Designing an antibody Fv against a DUF1858 domain-containing protein

The target was a DUF1858 domain-containing protein from Bacillota.

Target sequence: MEKVLNIHESIFDMVSRHPEVVGIMVELGFKDIAKPGMLQTAGRIMTLSKGMKLKKMNMETVRLTFQQHGFHVIE

Starting VH and VL, each numbered sequentially: VH: EVQLLESGGGLVQPGGSLRLSCAASGFTFGDNSMSWVRQAPGKGLELVSDIFSKDNGGATYYSDSVKDRFTISRDDSKNTLYLQMNSLRAEDTAVYYCTVDLDDDDEYWGQGTLVTVSS VL: DIQLTQSPSSLSASVGDRVTITCRASQSLRYGGIDFLHWYQQKPGKAPKLLIYRASILQSGVPSRFSGSGSGTDFTLTISSLQPEDFATYYCQHAYVDGSTFGGGTKVEIK

Backbone model:
Amino acid sequence: MEKVLNIHESIFDMVSRHPEVVGIMVELGFKDIAKPGMLQTAGRIMTLSKGMKLKKMNMETVRLTFQQHGFHVIE
Amino acid sequence: EVQLLESGGGLVQPGGSLRLSCAASGFTFGDNSMSWVRQAPGKGLELVSDIFSKDNGGATYYSDSVKDRFTISRDDSKNTLYLQMNSLRAEDTAVYYCTVDLDDDDEYWGQGTLVTVSS
Amino acid sequence: DIQLTQSPSSLSASVGDRVTITCRASQSLRYGGIDFLHWYQQKPGKAPKLLIYRASILQSGVPSRFSGSGSGTDFTLTISSLQPEDFATYYCQHAYVDGSTFGGGTKVEIK
């Protein structure tokens, strides 16, 4: 079954369902999410959508990277 | 050039307090997460605390060994990281380093400041 | 609670020798295709220096004689041809969402 992520849900919720998301976020360039304590604090209010705006990252890059790991990303 | 200069270490009695400072230069201070790491004499390294950038809400993390006794903070107007240490114990005796992890491959450490907790 | 076990705790070797140091984790450090295991060098009286991050990626400015390998629970730091300046203690580190831990260190002495 294909795994589904919404870019507007919190990173904390994404990881709670799919722990491997932390590593994928780091691969995309969101290194801080793996640091001790970040997920449990900022990760509760941060979303993939917000992170993409901060890093000026386009949706296609995000979609392709997650797709390589078996995720279907919706907006 | 990136520089990190710790200060404020010294000899203090058990139960006492001490405030460490780390003066930073050579990078955009407020955009970066910073940490304190310590090393007891003749021992290995231990993460003490993290403070995250303002983009990440300035959230903090403490190891269990220092939680509720130590407070990490930053003053972006002075480019300075702080560690307030209260209720000090002999096991807090260590060299304390401040560190910053800049974009991707760049990680910098200060020279350290020695804290000795002894009667 | 993840434990990192380094071996050996110390070793002596000659200039030009190939040196290997191991780090074994009590559980897998691999998440989403990334191994969250890092290697540090510390020379006497100096702050630690990051050598290798994410098991195998060489930090900028680190000589190519250093390399990292392994995945999951078993990791190796290799110095292909030991130099006099490589006298140091080497630490592995795991840092992830729930905390950070360092290995006990490996002291490398040059004969």
């Amino acid at each position: 079954m294909e795994k589904v992520l919404n870019i507007h849900e919190s990173i904390f919720d994404m990881v709670s369902r799919h722990p491997e998301v932390v590593g994928i976020m780091v691969e995309l360039g969101f290194k801080d999410i793996a640091k001790p304590g970040m997920l449990q604090t900022a990760g509760r209010i941060m979303t993939l959508s917000k992170g993409m705006k901060l890093k000026k990252m386009n949706m296609e890059t995000v979609r392709l990277t997650f797709q390589q790991h078996g995720f279907h990303v919706i907006e | 050039e990136v520089q990190l200069l710790e200060s404020g270490g010294g000899l203090v009695q058990p139960g006492g307090s001490l405030r460490l400072s780390c003066a930073a230069s050579g990078f955009t201070f407020g955009d970066n997460s910073m940490s304190w790491v310590r090393q007891a004499p003749g021992k290995g390294l231990e993460l003490v605390s993290d403070i995250f950038s303002k983009d990440n809400g300035g959230a903090t993390y403490y190891s269990d060994s220092v939680k509720d006794r130590f407070t990490i903070s930053r003053d972006d107007s002075k480019n300075t990281l702080y560690l307030q240490m209260n209720s000090l114990r002999a096991e807090d005796t260590a060299v304390y380093y401040c560190t910053v992890d800049l974009d991707d491959d760049d990680e910098y450490w200060g020279q350290g400041t020695l804290v000795t907790v002894s009667s | 609670d993840i434990q990192l076990t380094q071996s050996p705790s110390s070793l002596s070797a000659s200039v030009g020798d190939r040196v290997t140091i191991t780090c074994r984790a009590s559980q897998s450090l691999r998440y989403g295709g990334i191994d969250f295991l890092h290697w540090y060098q510390q020379k006497p009286g100096k702050a630690p220096k990051l050598l290798i991050y994410r098991a195998s990626i060489l930090q900028s400015g680190v000589p190519s004689r250093f390399s990292g390998s392994g995945s999951g629970t078993d990791f190796t730091l290799t110095i292909s041809s030991l130099q006099p300046e490589d006298f140091a203690t080497y630490y592995c580190q795991h840092a992830y969402v729930d905390g950070s831990t360092f290995g006990g260190g490996t002291k490398v002495e040059i004969k």

Binding was never measured, and every structure and outcome described here was a computed prediction.

Step 1 combined VH G57→F/VL Y96→N. The glycine, in CDR-H2, had no steady target contact, while the tyrosine, in CDR-L3, rested against target V22 and A34. With the starting design as the baseline, the pair raised predicted affinity and was kept. VH F57 lay against target A42, I45 and M46, and VL N96 formed a backbone hydrogen bond with target A34. Covering that hydrophobic patch was a plausible benefit, but this step could not separate the two edits.

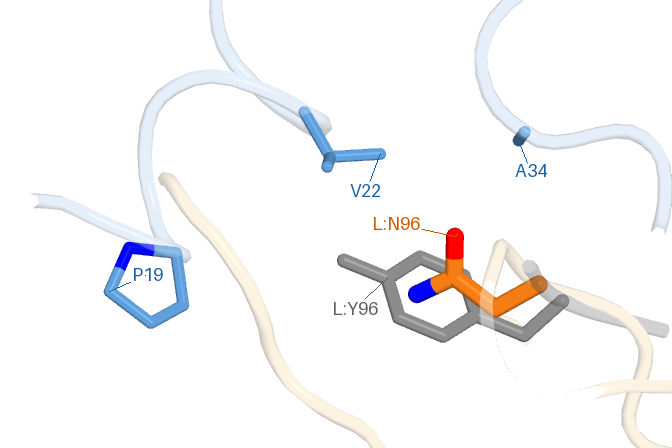
VL Y96→N, with the old side chain in gray, the new one in orange, and target P19, V22 and A34 in blue. These views use one predicted model apiece and draw its polar contacts as dashes; the text goes by what most predictions agree on, which may be fewer bonds.

Step 2 tried VH F57→S, replacing the ring that covered target A42, I45 and M46. The modelled interaction suffered, and phenylalanine stayed. Serine only grazed target A42 and I45. This single edit suggested that the ring mattered in its own right, probably because it buried nonpolar surface that a short polar side chain left exposed.

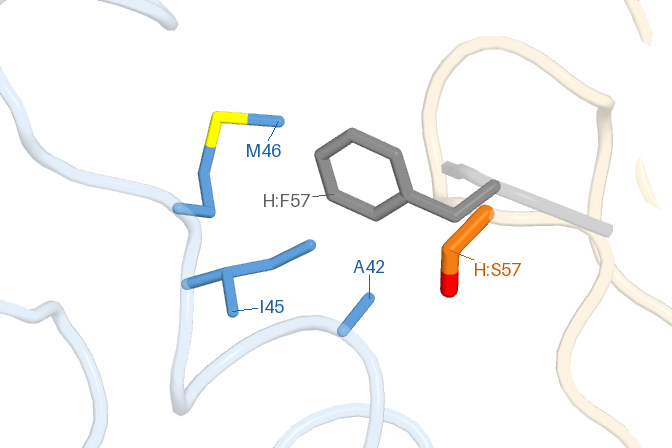
VH F57→S beside target A42, I45 and M46.

Step 3 made VL R54→F in CDR-L2, where arginine had lightly touched target V26 and K31. Versus the best design so far, the variant was predicted to be a far weaker binder and was dropped. Phenylalanine settled against target V26, while VH D101 lost a backbone hydrogen bond to target K31. These contacts did not explain so large a loss, though the arginine's charge may have supported the surrounding loops.

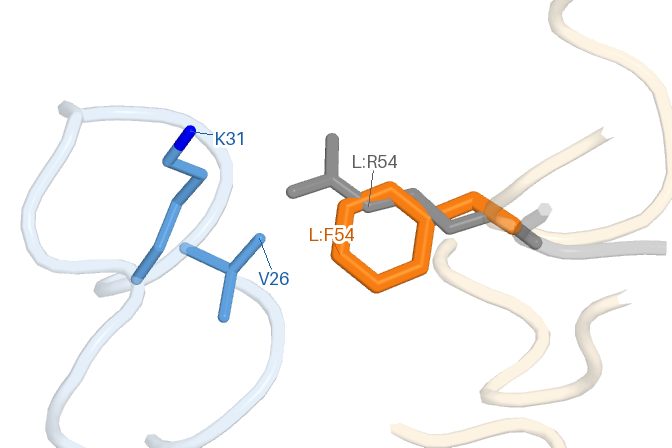
VL R54→F beside target V26 and K31.

Step 4 tested VH F52→I in CDR-H2, where the ring lay across target K35, G37 and M38. In terms of predicted binding, this was a setback, and it was not kept. Isoleucine still reached target K35 and M38 but not G37. VH S33 also lost its contact with target K35, and VH D101 its backbone hydrogen bond to target K31. A side chain branched near its backbone may have fitted poorly, despite being hydrophobic.

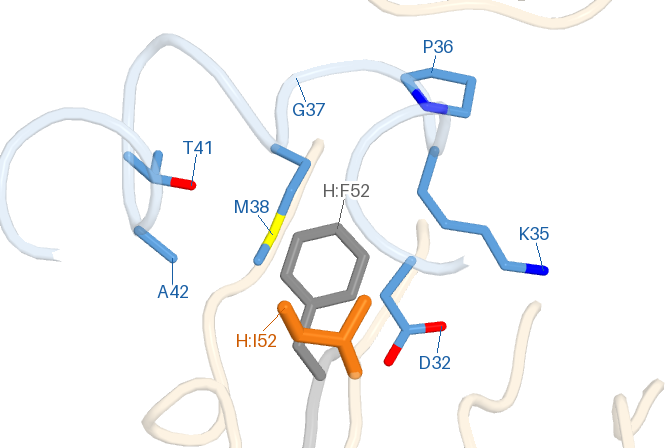
VH F52→I with target residues including K35, G37 and M38.

Step 5 introduced VH D101→Y in CDR-H3. The aspartate had formed salt bridges with target K31 and K35, plus a backbone hydrogen bond to the former. Were the binder to take on this edit, the expected result would be a loss of binding, so aspartate remained. Tyrosine leaned against both lysines but made none of those bonds. Simple packing was apparently a poor substitute for pairing opposite charges.

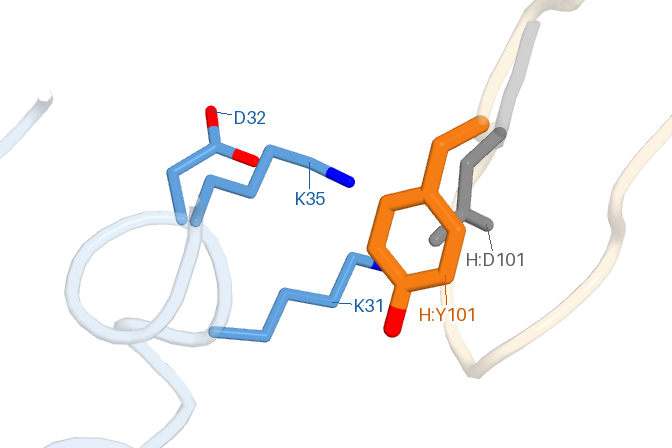
VH D101→Y beside target K31, D32 and K35.

Step 6 made VH D50→S in CDR-H2, where aspartate had only brushed target P36. When evaluated, the edit helped predicted binding and was carried forward. Serine made no steady target contact, so no new interaction accounted for the gain. One possibility was that it removed a charge that was costly to shield from water as the complex formed.

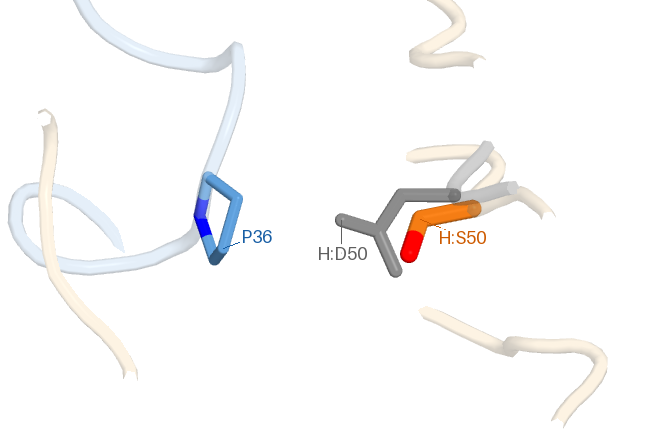
VH D50→S near target P36.

Step 7 paired VH S33→R/VH A59→K. The CDR-H1 serine had rested on target K35, and the CDR-H2 alanine had just reached target T41 and A42. Computed affinity stayed about level with the best design so far, and neither edit was adopted. VH K59 made fuller contact with target T41 and A42, while VH R33 put a positive charge close to target K35. Added packing and charge repulsion may have offset each other.

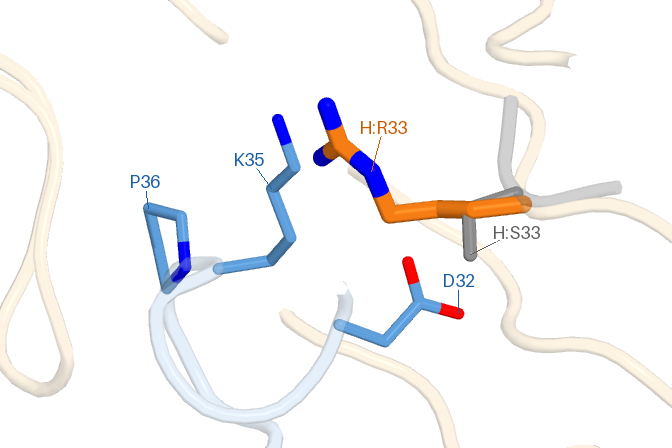
VH S33→R beside target D32, K35 and P36.

Step 8 tried VL G32→R in CDR-L1, where glycine had skimmed target E20, G23, I24 and H69. The predicted interaction weakened, and the edit was discarded. Arginine pressed against those same residues, but VL F36 lost contact with target V22, and VL N96 lost its backbone hydrogen bond with target A34. The long, charged side chain seemed to gain its contacts by disturbing those of other binder residues.

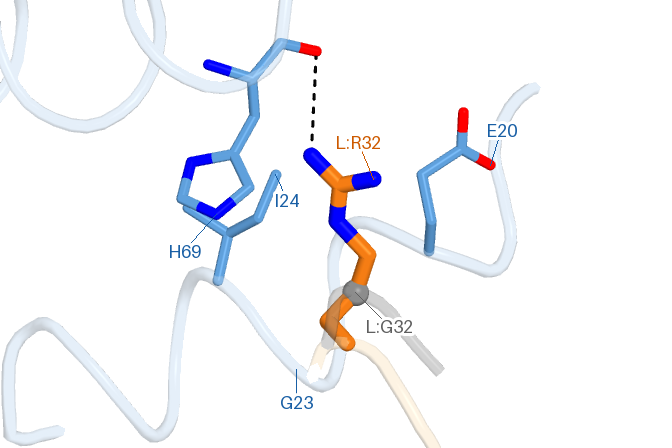
VL G32→R beside target E20, G23, I24 and H69.

Step 9 combined VL I34→E/VL G99→E. The CDR-L1 isoleucine had sat against target G23 and V26, and the CDR-L3 glycine had grazed target P36. Versus the best design so far, the variant was predicted to be the weaker binder and was set aside. VL E34 touched target G23 but no longer V26, and VL E99 still only grazed target P36. Placing carboxylates beside nonpolar surface was a likely cost, although neither edit could be blamed alone.

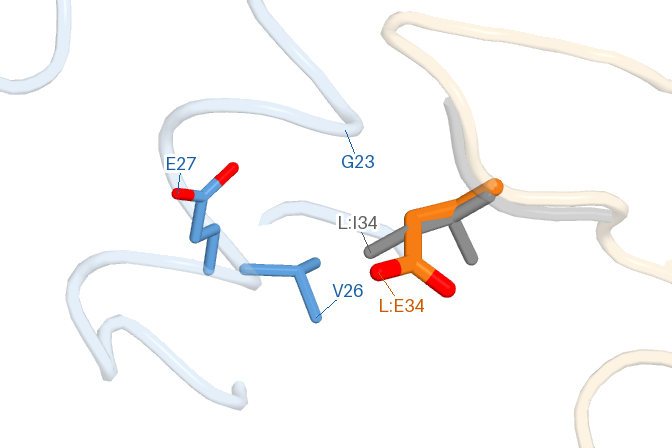
VL I34→E beside target G23, V26 and E27.

Step 10 made VH F57→Y, adding a hydroxyl to the ring on target A42, I45 and M46. In terms of modelled binding, this was neither a clear gain nor a clear loss, and phenylalanine was retained. Tyrosine covered the same residues. The patch appeared to accept either aromatic ring and to gain little from the hydroxyl.

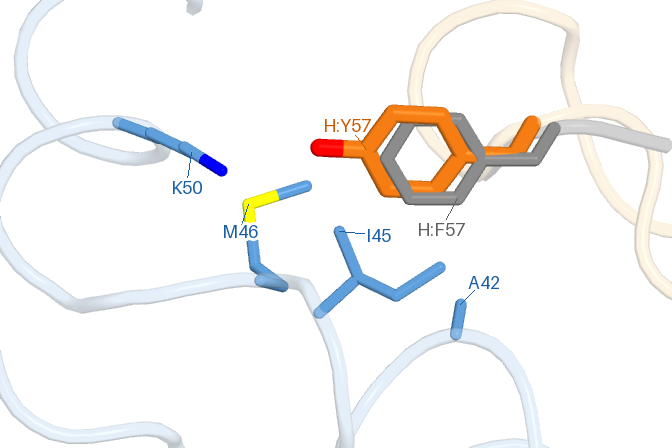
VH F57→Y beside target A42, I45, M46 and K50.

Step 11 tested VH D55→E in CDR-H2, where aspartate had rested against target L54. Taking on the edit was predicted to leave binding about unchanged, so aspartate stayed. Glutamate made only faint contact with target M46 and L54. Since the charge was conserved and the looser fit had no clear cost, close packing here probably contributed little.

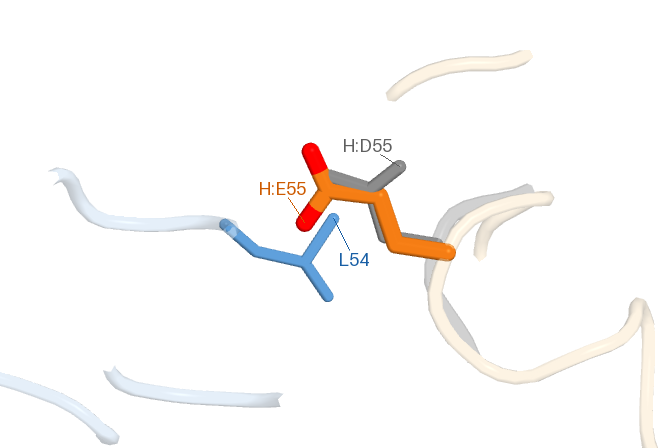
VH D55→E beside target L54.

Step 12 introduced VL V97→Y in CDR-L3. Valine had touched target L39 and made backbone hydrogen bonds with target A34 and Q40. On evaluation, the edit helped computed binding and joined the best design so far. Tyrosine reached target V15 and V22 as well as L39, kept the bond to Q40, and paired its backbone with target G37 instead of A34. The larger ring probably filled a hydrophobic site that valine had only partly occupied.

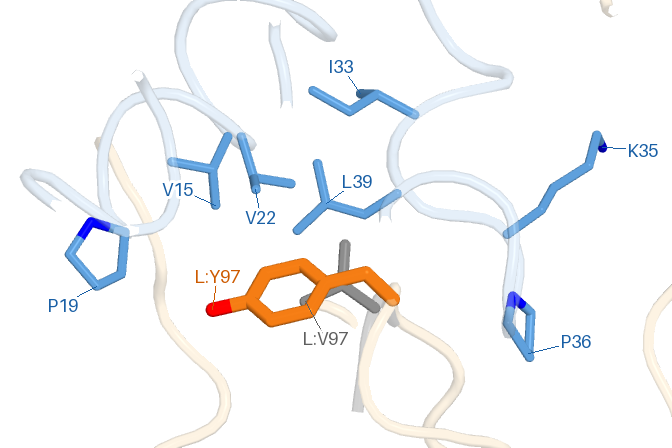
VL V97→Y with target residues including V15, V22 and L39.

Step 13 tried VH F52→D, replacing the ring on target K35, G37 and M38. Relative to the best design so far, predicted affinity remained near baseline, and the edit was not kept. Aspartate touched target M38 and the like-charged target D32. Meanwhile, target K31 gained a salt bridge with VH D101 and a backbone hydrogen bond with VH L102. These gains may have compensated, and the ring was evidently not indispensable.

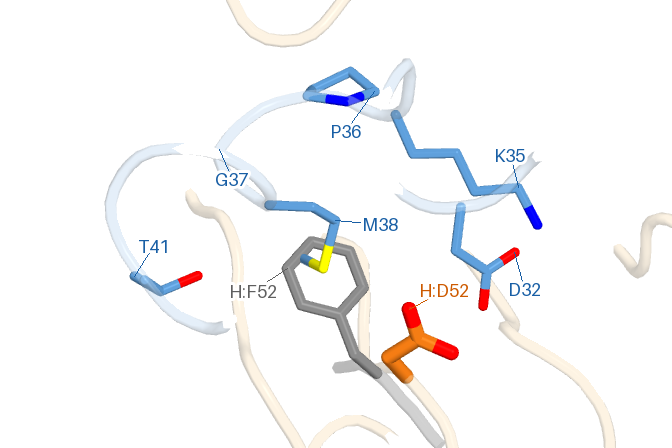
VH F52→D with target residues including D32, K35 and M38.

Step 14 made VH F52→W, again changing the phenylalanine that lay on target K35, G37 and M38. The modelled interaction suffered, so phenylalanine remained. Tryptophan contacted target K35, P36 and M38, but contacts disappeared between VH S33 and target K35, VH N56 and target A42, and VL A95 and target P36. The bigger ring may have crowded its neighbours. Together with isoleucine and aspartate, it suggested that shape mattered more here than hydrophobicity.

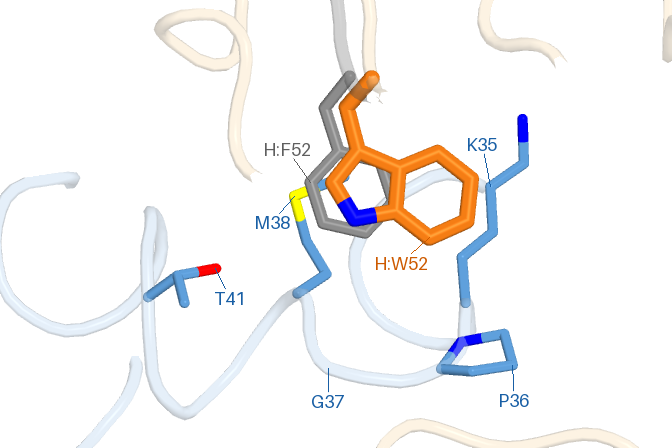
VH F52→W with target residues including K35, P36 and M38.

Step 15 combined VH F52→I/VH F57→G. The first ring had covered target K35, G37 and M38, and the second target A42, I45 and M46. Versus the best design so far, the variant was predicted to bind far more weakly and was rejected. Isoleucine held only target M38, and glycine had no steady contact. Both edits probably contributed, since isoleucine at VH 52 and removal of the ring at VH 57 had each been unfavourable alone.

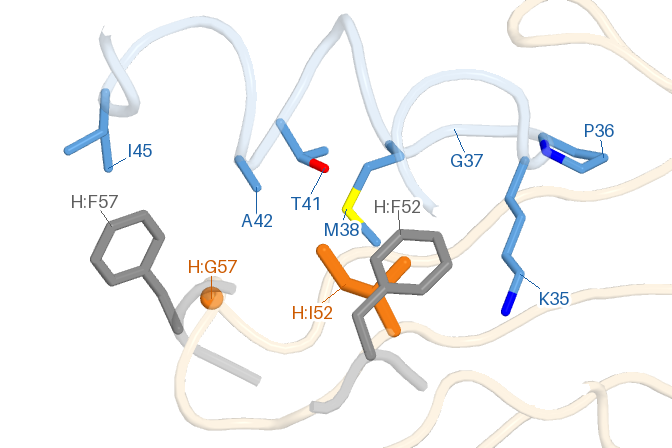
VH F52→I/VH F57→G with target residues including K35, M38, A42 and I45.

Step 16 paired VL G32→A/VL A95→E. The glycine had skimmed target E20, G23, I24 and H69, and the CDR-L3 alanine had rested on target P36. In terms of predicted binding, the pair was an improvement, and both edits were kept. VL A32 sat against target E20, G23 and I24, VL E95 maintained contact with target P36, and VL Y31 gained contact with target E20. A methyl group may have fitted where arginine had been too bulky, but neither edit was tested alone.

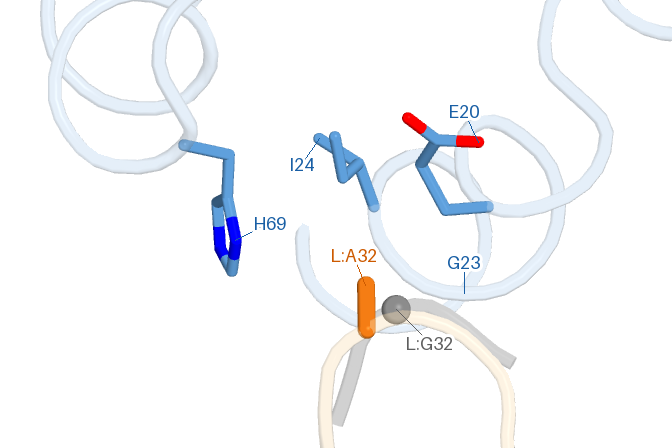
VL G32→A beside target E20, G23, I24 and H69.

Step 17 tested VH A59→L/VL Y97→E. The alanine had lightly touched target T41 and A42, while the tyrosine had covered target V15, V22 and L39 and made backbone hydrogen bonds with target G37 and Q40. Were the binder to adopt the pair, a large loss of binding would be expected, so it was dropped. Leucine fitted against target T41 and A42, but glutamate lost target V15, V22 and the bond to Q40. Replacing a ring with a charge at a hydrophobic site was a plausible cause, although the leucine's share was unknown.

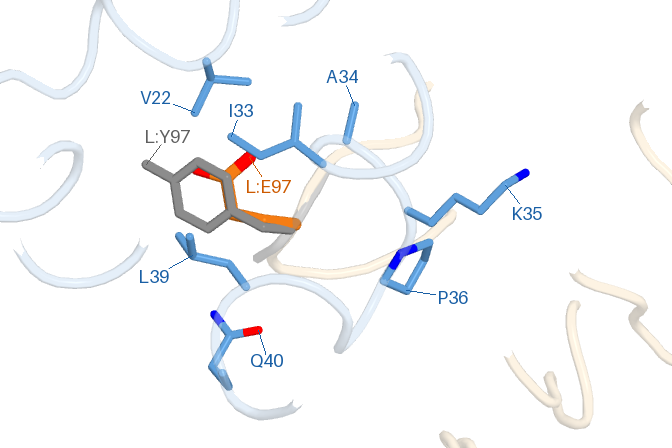
VL Y97→E with target residues including V22, A34, L39 and Q40.

The best design overall carried VH D50→S/G57→F and VL G32→A/A95→E/Y96→N/V97→Y. It was predicted to bind far better than the starting design, and its interface was modelled with confidence.

Final sequences: VH: EVQLLESGGGLVQPGGSLRLSCAASGFTFGDNSMSWVRQAPGKGLELVSSIFSKDNFGATYYSDSVKDRFTISRDDSKNTLYLQMNSLRAEDTAVYYCTVDLDDDDEYWGQGTLVTVSS VL: DIQLTQSPSSLSASVGDRVTITCRASQSLRYAGIDFLHWYQQKPGKAPKLLIYRASILQSGVPSRFSGSGSGTDFTLTISSLQPEDFATYYCQHENYDGSTFGGGTKVEIK

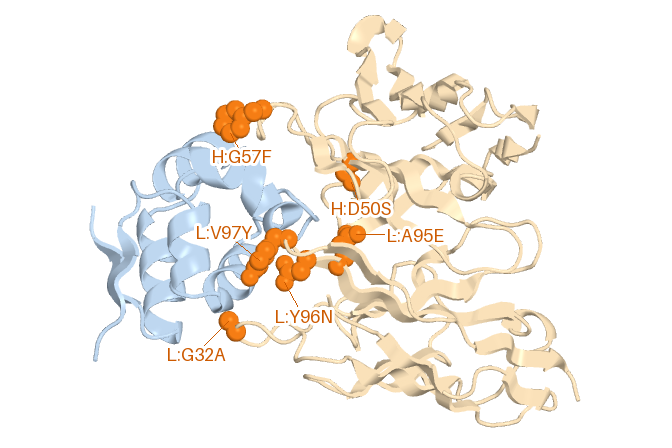
The whole final complex, with the target in pale blue, the binder in pale orange, and side chains that differ from the start as orange spheres.

The predictions favoured aromatic side chains on two hydrophobic patches: phenylalanine or tyrosine at VH 57 against target A42, I45 and M46, and tyrosine at VL 97 against target V15, V22 and L39. They also favoured keeping aspartate at VH 101, which paired with target K35 in the final design while VH D105 paired with target K31. Backbone hydrogen bonds from VL N96 and Y97 held target A34, G37 and Q40. At VH 52, phenylalanine and aspartate fared about equally well. Serine was preferred to aspartate at VH 50, and alanine at VL 32 was favoured in company with glutamate at VL 95.

The predictions argued against a small residue at VH 57, isoleucine or tryptophan at VH 52, arginine at VL 32 and, strongly, phenylalanine in place of VL R54. Glutamates at VL 34, 97 and 99 also looked unfavourable, though they were tested only in paired edits. Extra contact was no guarantee of better predicted binding, which seemed to depend on matching each side chain's size, shape and charge to the surface it faced.